Interviewer: The target is a SnoaL-like domain-containing protein from Bacteroidota: MDHQKFAQTWVNVWNSHHLEDILSHYADDIEIITPMIAMATGGRESSLKGKEAVREYWRKALDKFPDLHFDLIHSTAGVDSIALFYKSIMDKHAVEVMFFNEDGKISRMYAHYD

The starting design is a 63-residue minibinder: LFGRNKISPEEKERSIKYVSKKTGKSEEEIREYIKESLKELRAKGGYTDSEIVFFALFQIIMN

Where do they meet?

Designer: The binder's third helix lays F54, F55 and F58 across a hydrophobic patch that includes target M36, M39, F65, I89 and M90. One end of that helix sits near target K92 and D114, the other near target K60 and K64. Every structure here, like every gain, loss or tie, is a computed estimate rather than a measurement. Each trial edits the best design so far, the template, which only an improvement replaces.

Interviewer: Is the M62V variant worse at binding than the template?

Designer: Yes, it is predicted to be far worse. Near the end of helix 3, binder M62 rests against target Y57, K60, A61 and K64. Valine yields no reliable complex, perhaps because its short, branched side chain cannot reach as far.

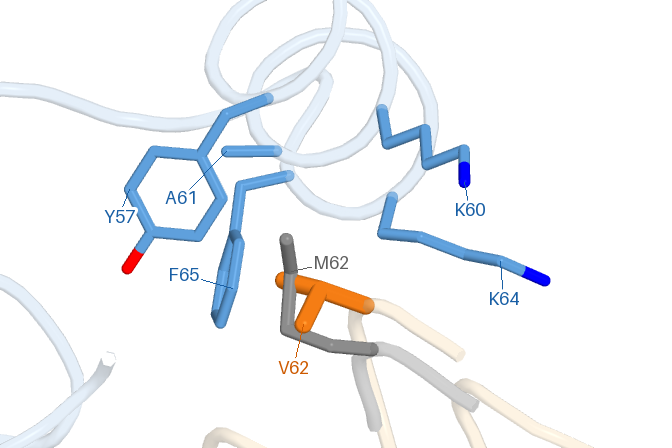
M62V, with the old side chain in gray, the new in orange, and target Y57, K60, A61, K64 and F65 in blue. Throughout, dashed lines are the polar contacts of just the one model drawn; the text counts only contacts that most of the models share.

Interviewer: After F54N and Q59I together, does the binder attach better?

Designer: No, it is expected to attach less well. In helix 3, F54 contacts target M36, I89, M90, K92 and Y113, while Q59 meets target M39 and A40. The variant's placement is uncertain. Losing the ring is a plausible cause, but this trial cannot separate the edits.

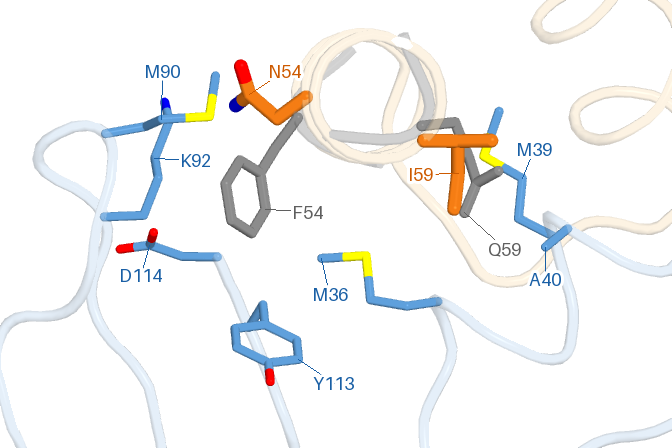
F54N and Q59I, with target M36, M39, A40, M90, K92 and Y113.

Interviewer: Would the F2K variant outcompete the template?

Designer: Plausibly not; they are modelled as evenly matched. Neither side chain keeps a contact with the target from this binder loop.

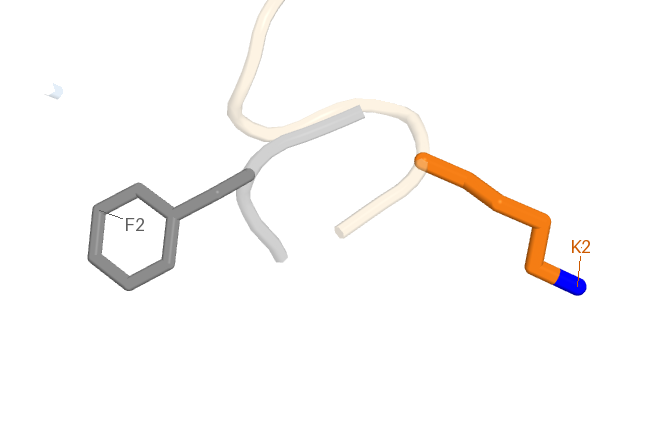
F2K, with the old binder laid onto the new pose and no target residue close enough to draw.

Interviewer: Does F55L leave binding unchanged?

Designer: Yes, predicted binding is about the same. Leucine in helix 3 keeps the contacts with target P35, M36 and M39 but loses Y113, while binder Y18 gains a hydrogen bond to target D67. The ring seems dispensable.

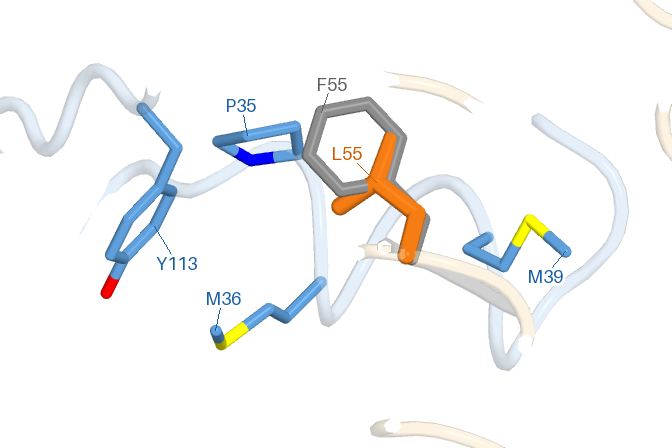
F55L, with target P35, M36, M39 and Y113.

Interviewer: With L41E, would binding suffer?

Designer: No, it is expected to hold steady. Leucine in helix 2 only grazes target M39, and glutamate lies against the same residue. The position is probably peripheral enough to keep a charge in water.

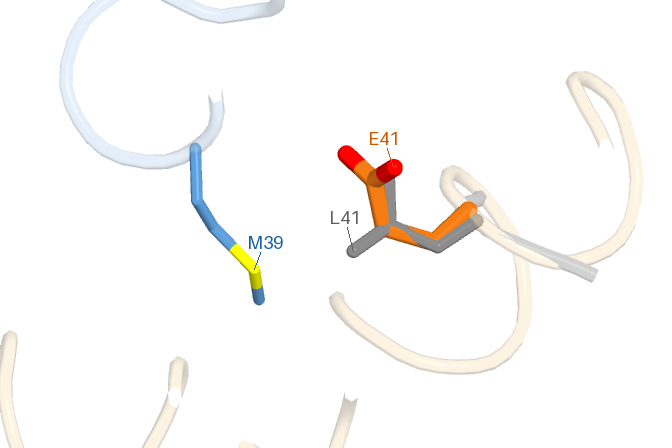
L41E beside target M39.

Interviewer: Is F58Y a gain or a loss?

Designer: Seemingly a wash, as computed. Tyrosine keeps this helix 3 position against target M36, F65 and I89 and adds a hydrogen bond to target Y57. Binder Y18 and K22 gain polar contacts with target D67, while binder E51 leaves target D114. Extra polar bonds may only repay the cost of displacing water.

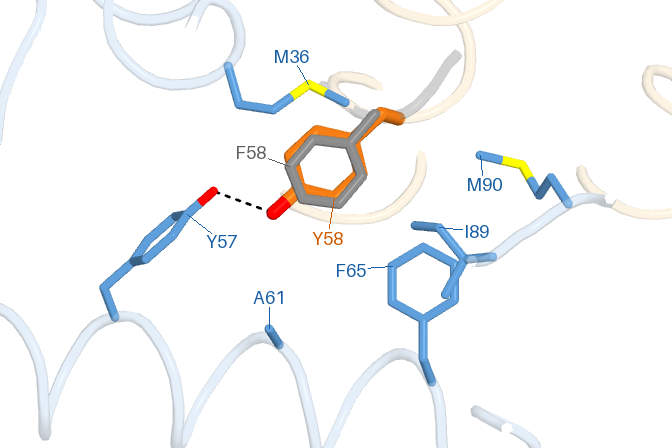
F58Y, with target M36, Y57, F65 and I89.

Interviewer: Is the I61L variant a worse binder?

Designer: Yes, it is predicted to be worse. Binder I61, late in helix 3, leans on target K64 and F65, and leucine gives no dependable arrangement. The two side chains are the same size, so shape probably matters.

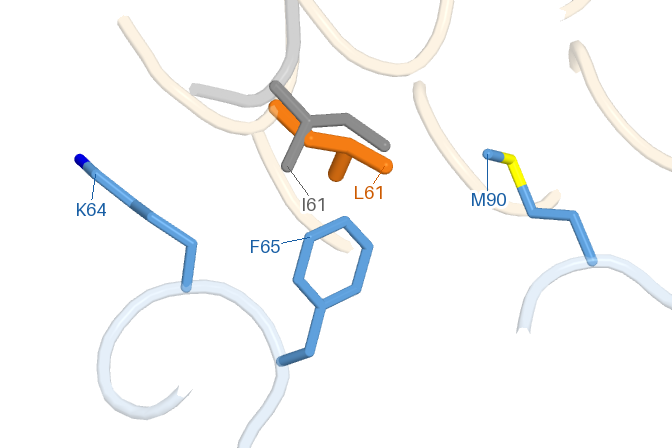
I61L, with target K64, F65 and M90.

Interviewer: Does the binder attach better after I61N?

Designer: No, far less well in the prediction, with no trustworthy placement. Asparagine is smaller and polar, presumably a poor partner for target F65 and the hydrocarbon stem of K64.

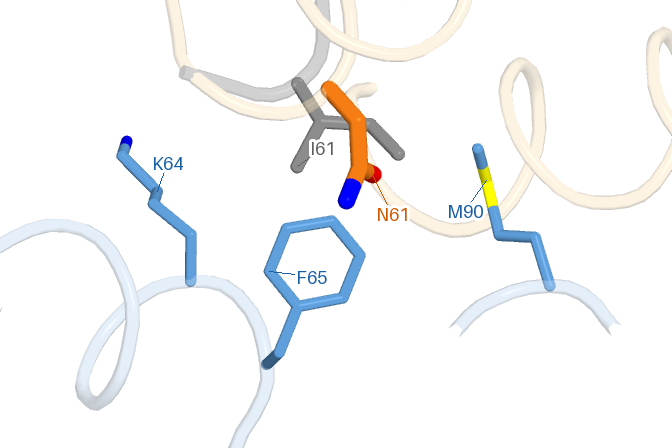
I61N laid onto the earlier design's pose, with target K64, F65 and M90.

Interviewer: Would F54D outcompete the template?

Designer: No, it is expected to lose. Its contacts are uncertain, but aspartate would put a charge where the ring covers target M36, I89 and M90. This edit stands alone, which strengthens the case for hydrophobic bulk here.

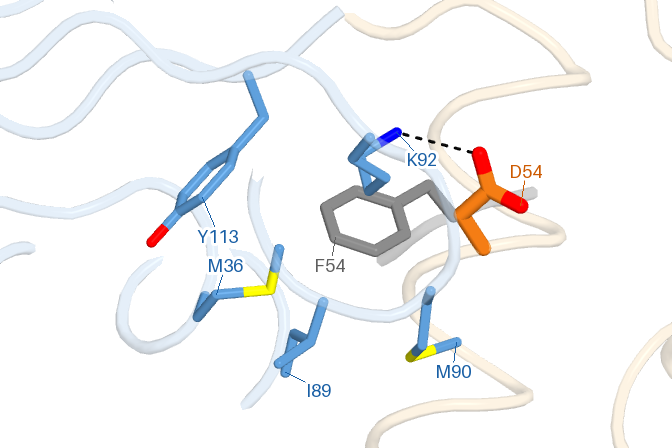
F54D, with target M36, I89, M90, K92 and Y113.

Interviewer: Does M62Q leave binding as it is?

Designer: No, predicted binding drops sharply, and no clear complex emerges. Glutamine is about as long as methionine, so the site by target Y57 and A61 seems to need nonpolar character as well as reach.

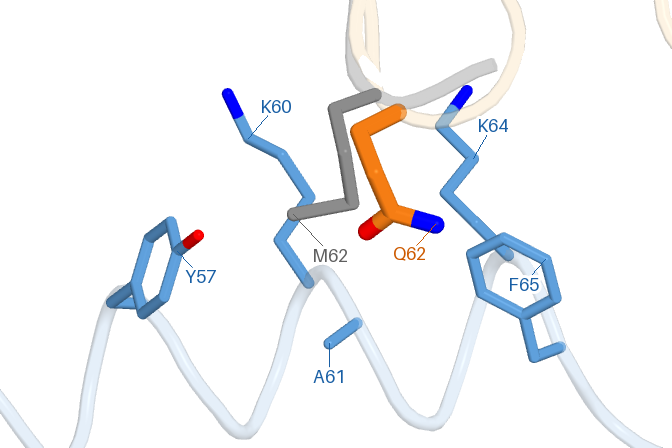
M62Q laid onto the earlier design's pose, with target Y57, K60, A61 and K64.

Interviewer: Would binding suffer with F58M?

Designer: No, it is modelled as holding steady. Methionine retains target M36, F65 and I89 and adds M90. Binder Y18 picks up target F65, while binder F54 and M62 lose target I89 and K64, respectively. A flexible hydrophobic chain apparently substitutes for the ring.

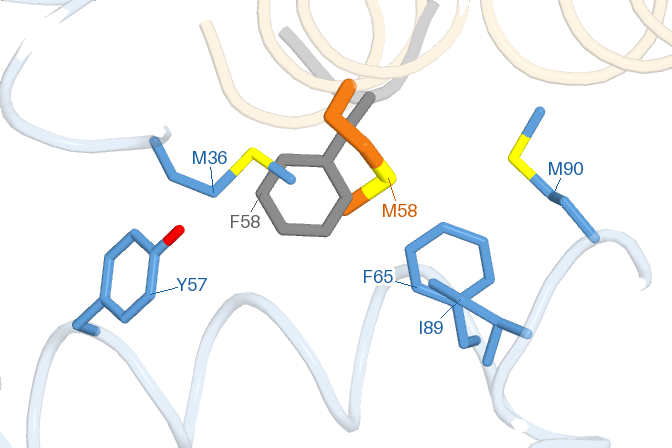
F58M, with target M36, F65, I89 and M90.

Interviewer: Is K22E a gain or a loss?

Designer: A predicted loss. From helix 1, K22 touches target F65 and donates a hydrogen bond to the backbone of target K64. The variant cannot be placed reliably, but glutamate cannot donate that bond and may repel target D67.

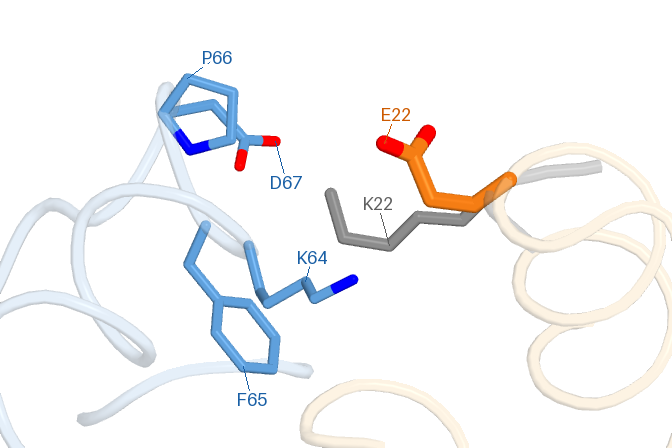
K22E laid onto the earlier design's pose, with target K64, F65, P66 and D67.

Interviewer: Is a variant with E40K and M62Q worse than the template?

Designer: Yes, it is computed to be far worse, with unresolved geometry. E40 in helix 2 has no lasting target contact. M62Q alone already causes a large drop, so this says little about E40K.

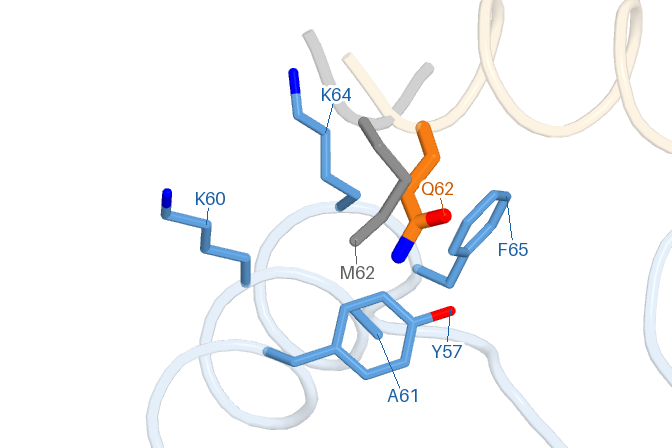
M62Q, with target Y57, K60, A61, K64 and F65.

Interviewer: After E51Q, does the binder attach better?

Designer: Yes, it is predicted to, and this becomes the template. E51, early in helix 3, sits against target D114, acid beside acid. Glutamine instead hydrogen-bonds to the backbone of target Y113. That bond and reduced repulsion plausibly outweigh binder F54 losing touch with target I89.

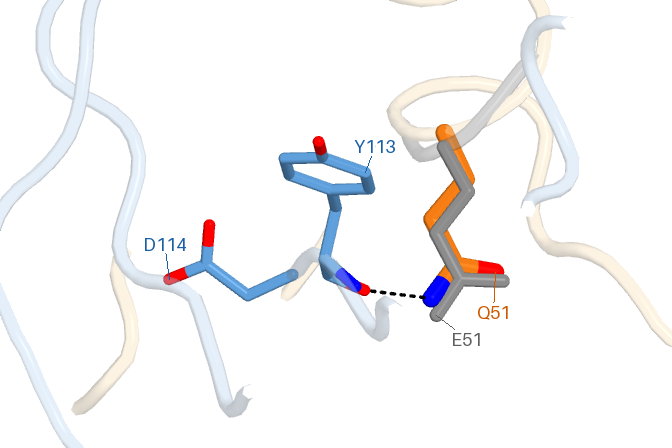
E51Q, with target Y113 and D114.

Interviewer: Would Q59F with M62L outcompete this template?

Designer: No, it is expected to lose. Binder position 59 keeps target A40 but loses M39. Position 62 keeps target Y57 and K64 but loses A61 and K60, including a backbone hydrogen bond. Binder F58 gains target Y57, while binder Y47 loses target P35. Sparser packing may explain the result, though neither edit is isolated.

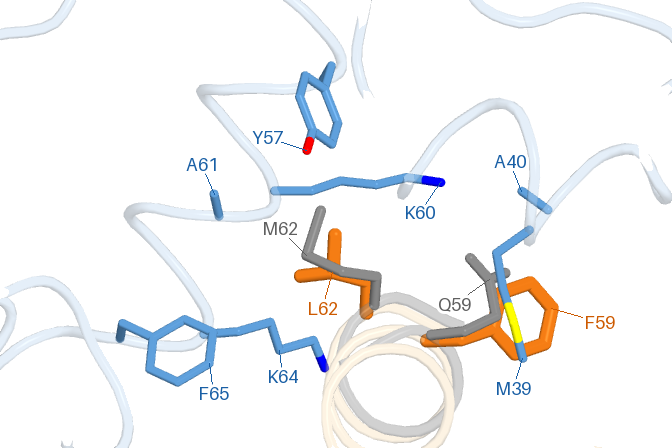
Q59F and M62L, with target M39, A40, Y57, K60, A61 and K64.

Interviewer: Do S15L and L41V together leave binding unchanged?

Designer: No, predicted binding goes up, and both join the template. Serine in helix 1 has no stable target contact, whereas leucine reaches target M90. Binder V41 settles against target M39, previously only brushed, and binder Y18 gains contacts including a hydrogen bond to target D67. Wider hydrophobic coverage may help, but the credit belongs to the pair.

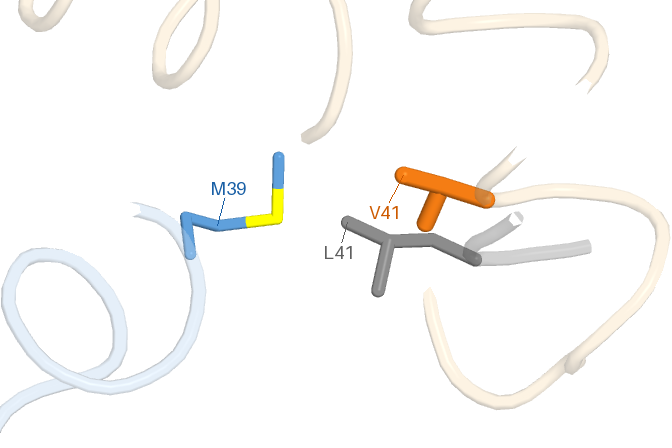
L41V beside target M39.

Interviewer: Would binding suffer with F55V?

Designer: No, it is predicted to improve, and the edit is kept. Valine holds target M36 and M39 while giving up P35 and Y113. Binder loop residue Y47 shifts from target P35 to M39, and binder V41 and M62 lose target M39 and Y57, respectively. These contacts do not readily explain the gain.

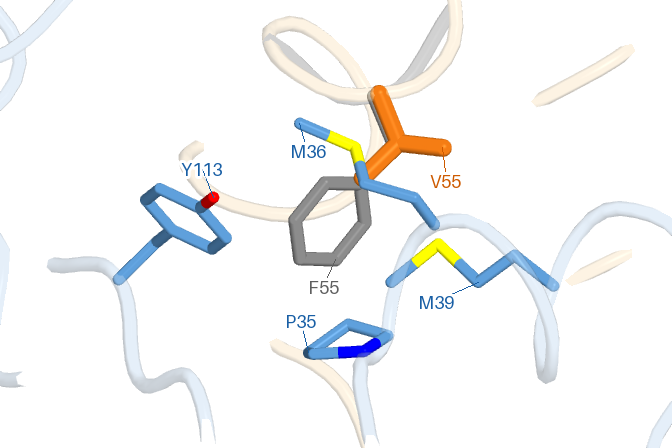
F55V, with target P35, M36, M39 and Y113.

Interviewer: On this template, is I61L a gain or a loss?

Designer: A large loss, as modelled. Leucine keeps target F65 and M90 but loses K64. Binder K22 also loses its hydrogen bond to that lysine's backbone, and binder Y18 its packing against target D67. Despite new contacts elsewhere, both leucine trials suggest that isoleucine's branching fits this edge better.

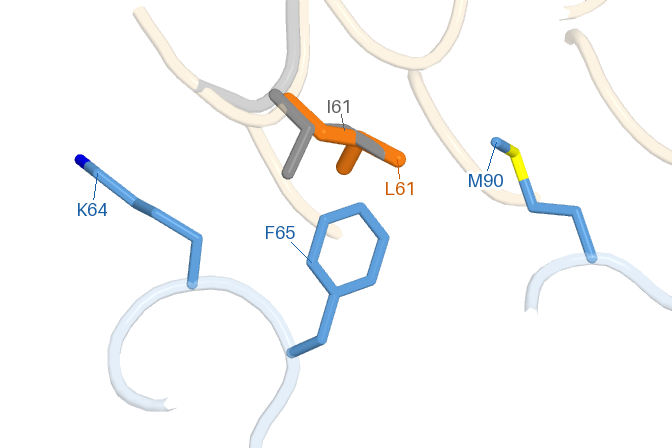
I61L, with target K64, F65 and M90.

Interviewer: Which design is best overall?

Designer: The one carrying S15L, L41V, E51Q and F55V, predicted to bind far better than the start, with a confidently modelled interface: LFGRNKISPEEKERLIKYVSKKTGKSEEEIREYIKESLKEVRAKGGYTDSQIVFVALFQIIMN

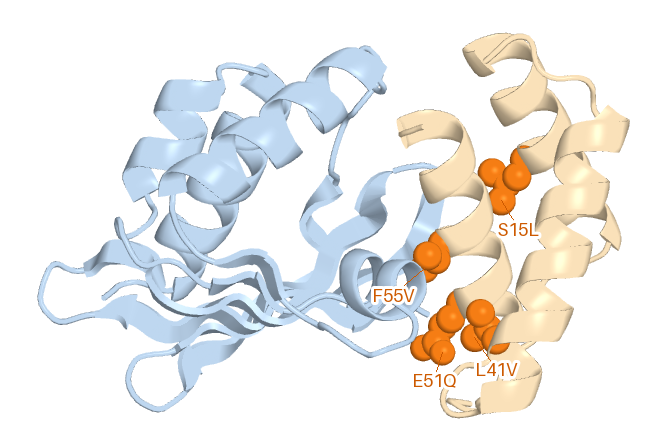
The final complex, with the target pale blue, the binder pale orange and side chains that differ from the start as orange spheres.

Interviewer: What does this target want from a binder?

Designer: The predictions favor a hydrophobic face on helix 3: phenylalanine at 54 over target M36 and M90, isoleucine at 61 against target K64 and F65, and methionine at 62 by target K60 and A61. Binder position 58 accepts phenylalanine, tyrosine or methionine, and 55 does well with the smaller valine. Around that face, they favor lysine at 22 near target D67, neutral glutamine at 51 near target D114, and leucine at 15 paired with valine at 41. They disfavor acids at binder positions 22, 51 and 54, polar replacements at 54, 61 and 62, and even the hydrophobic swaps I61L and M62V.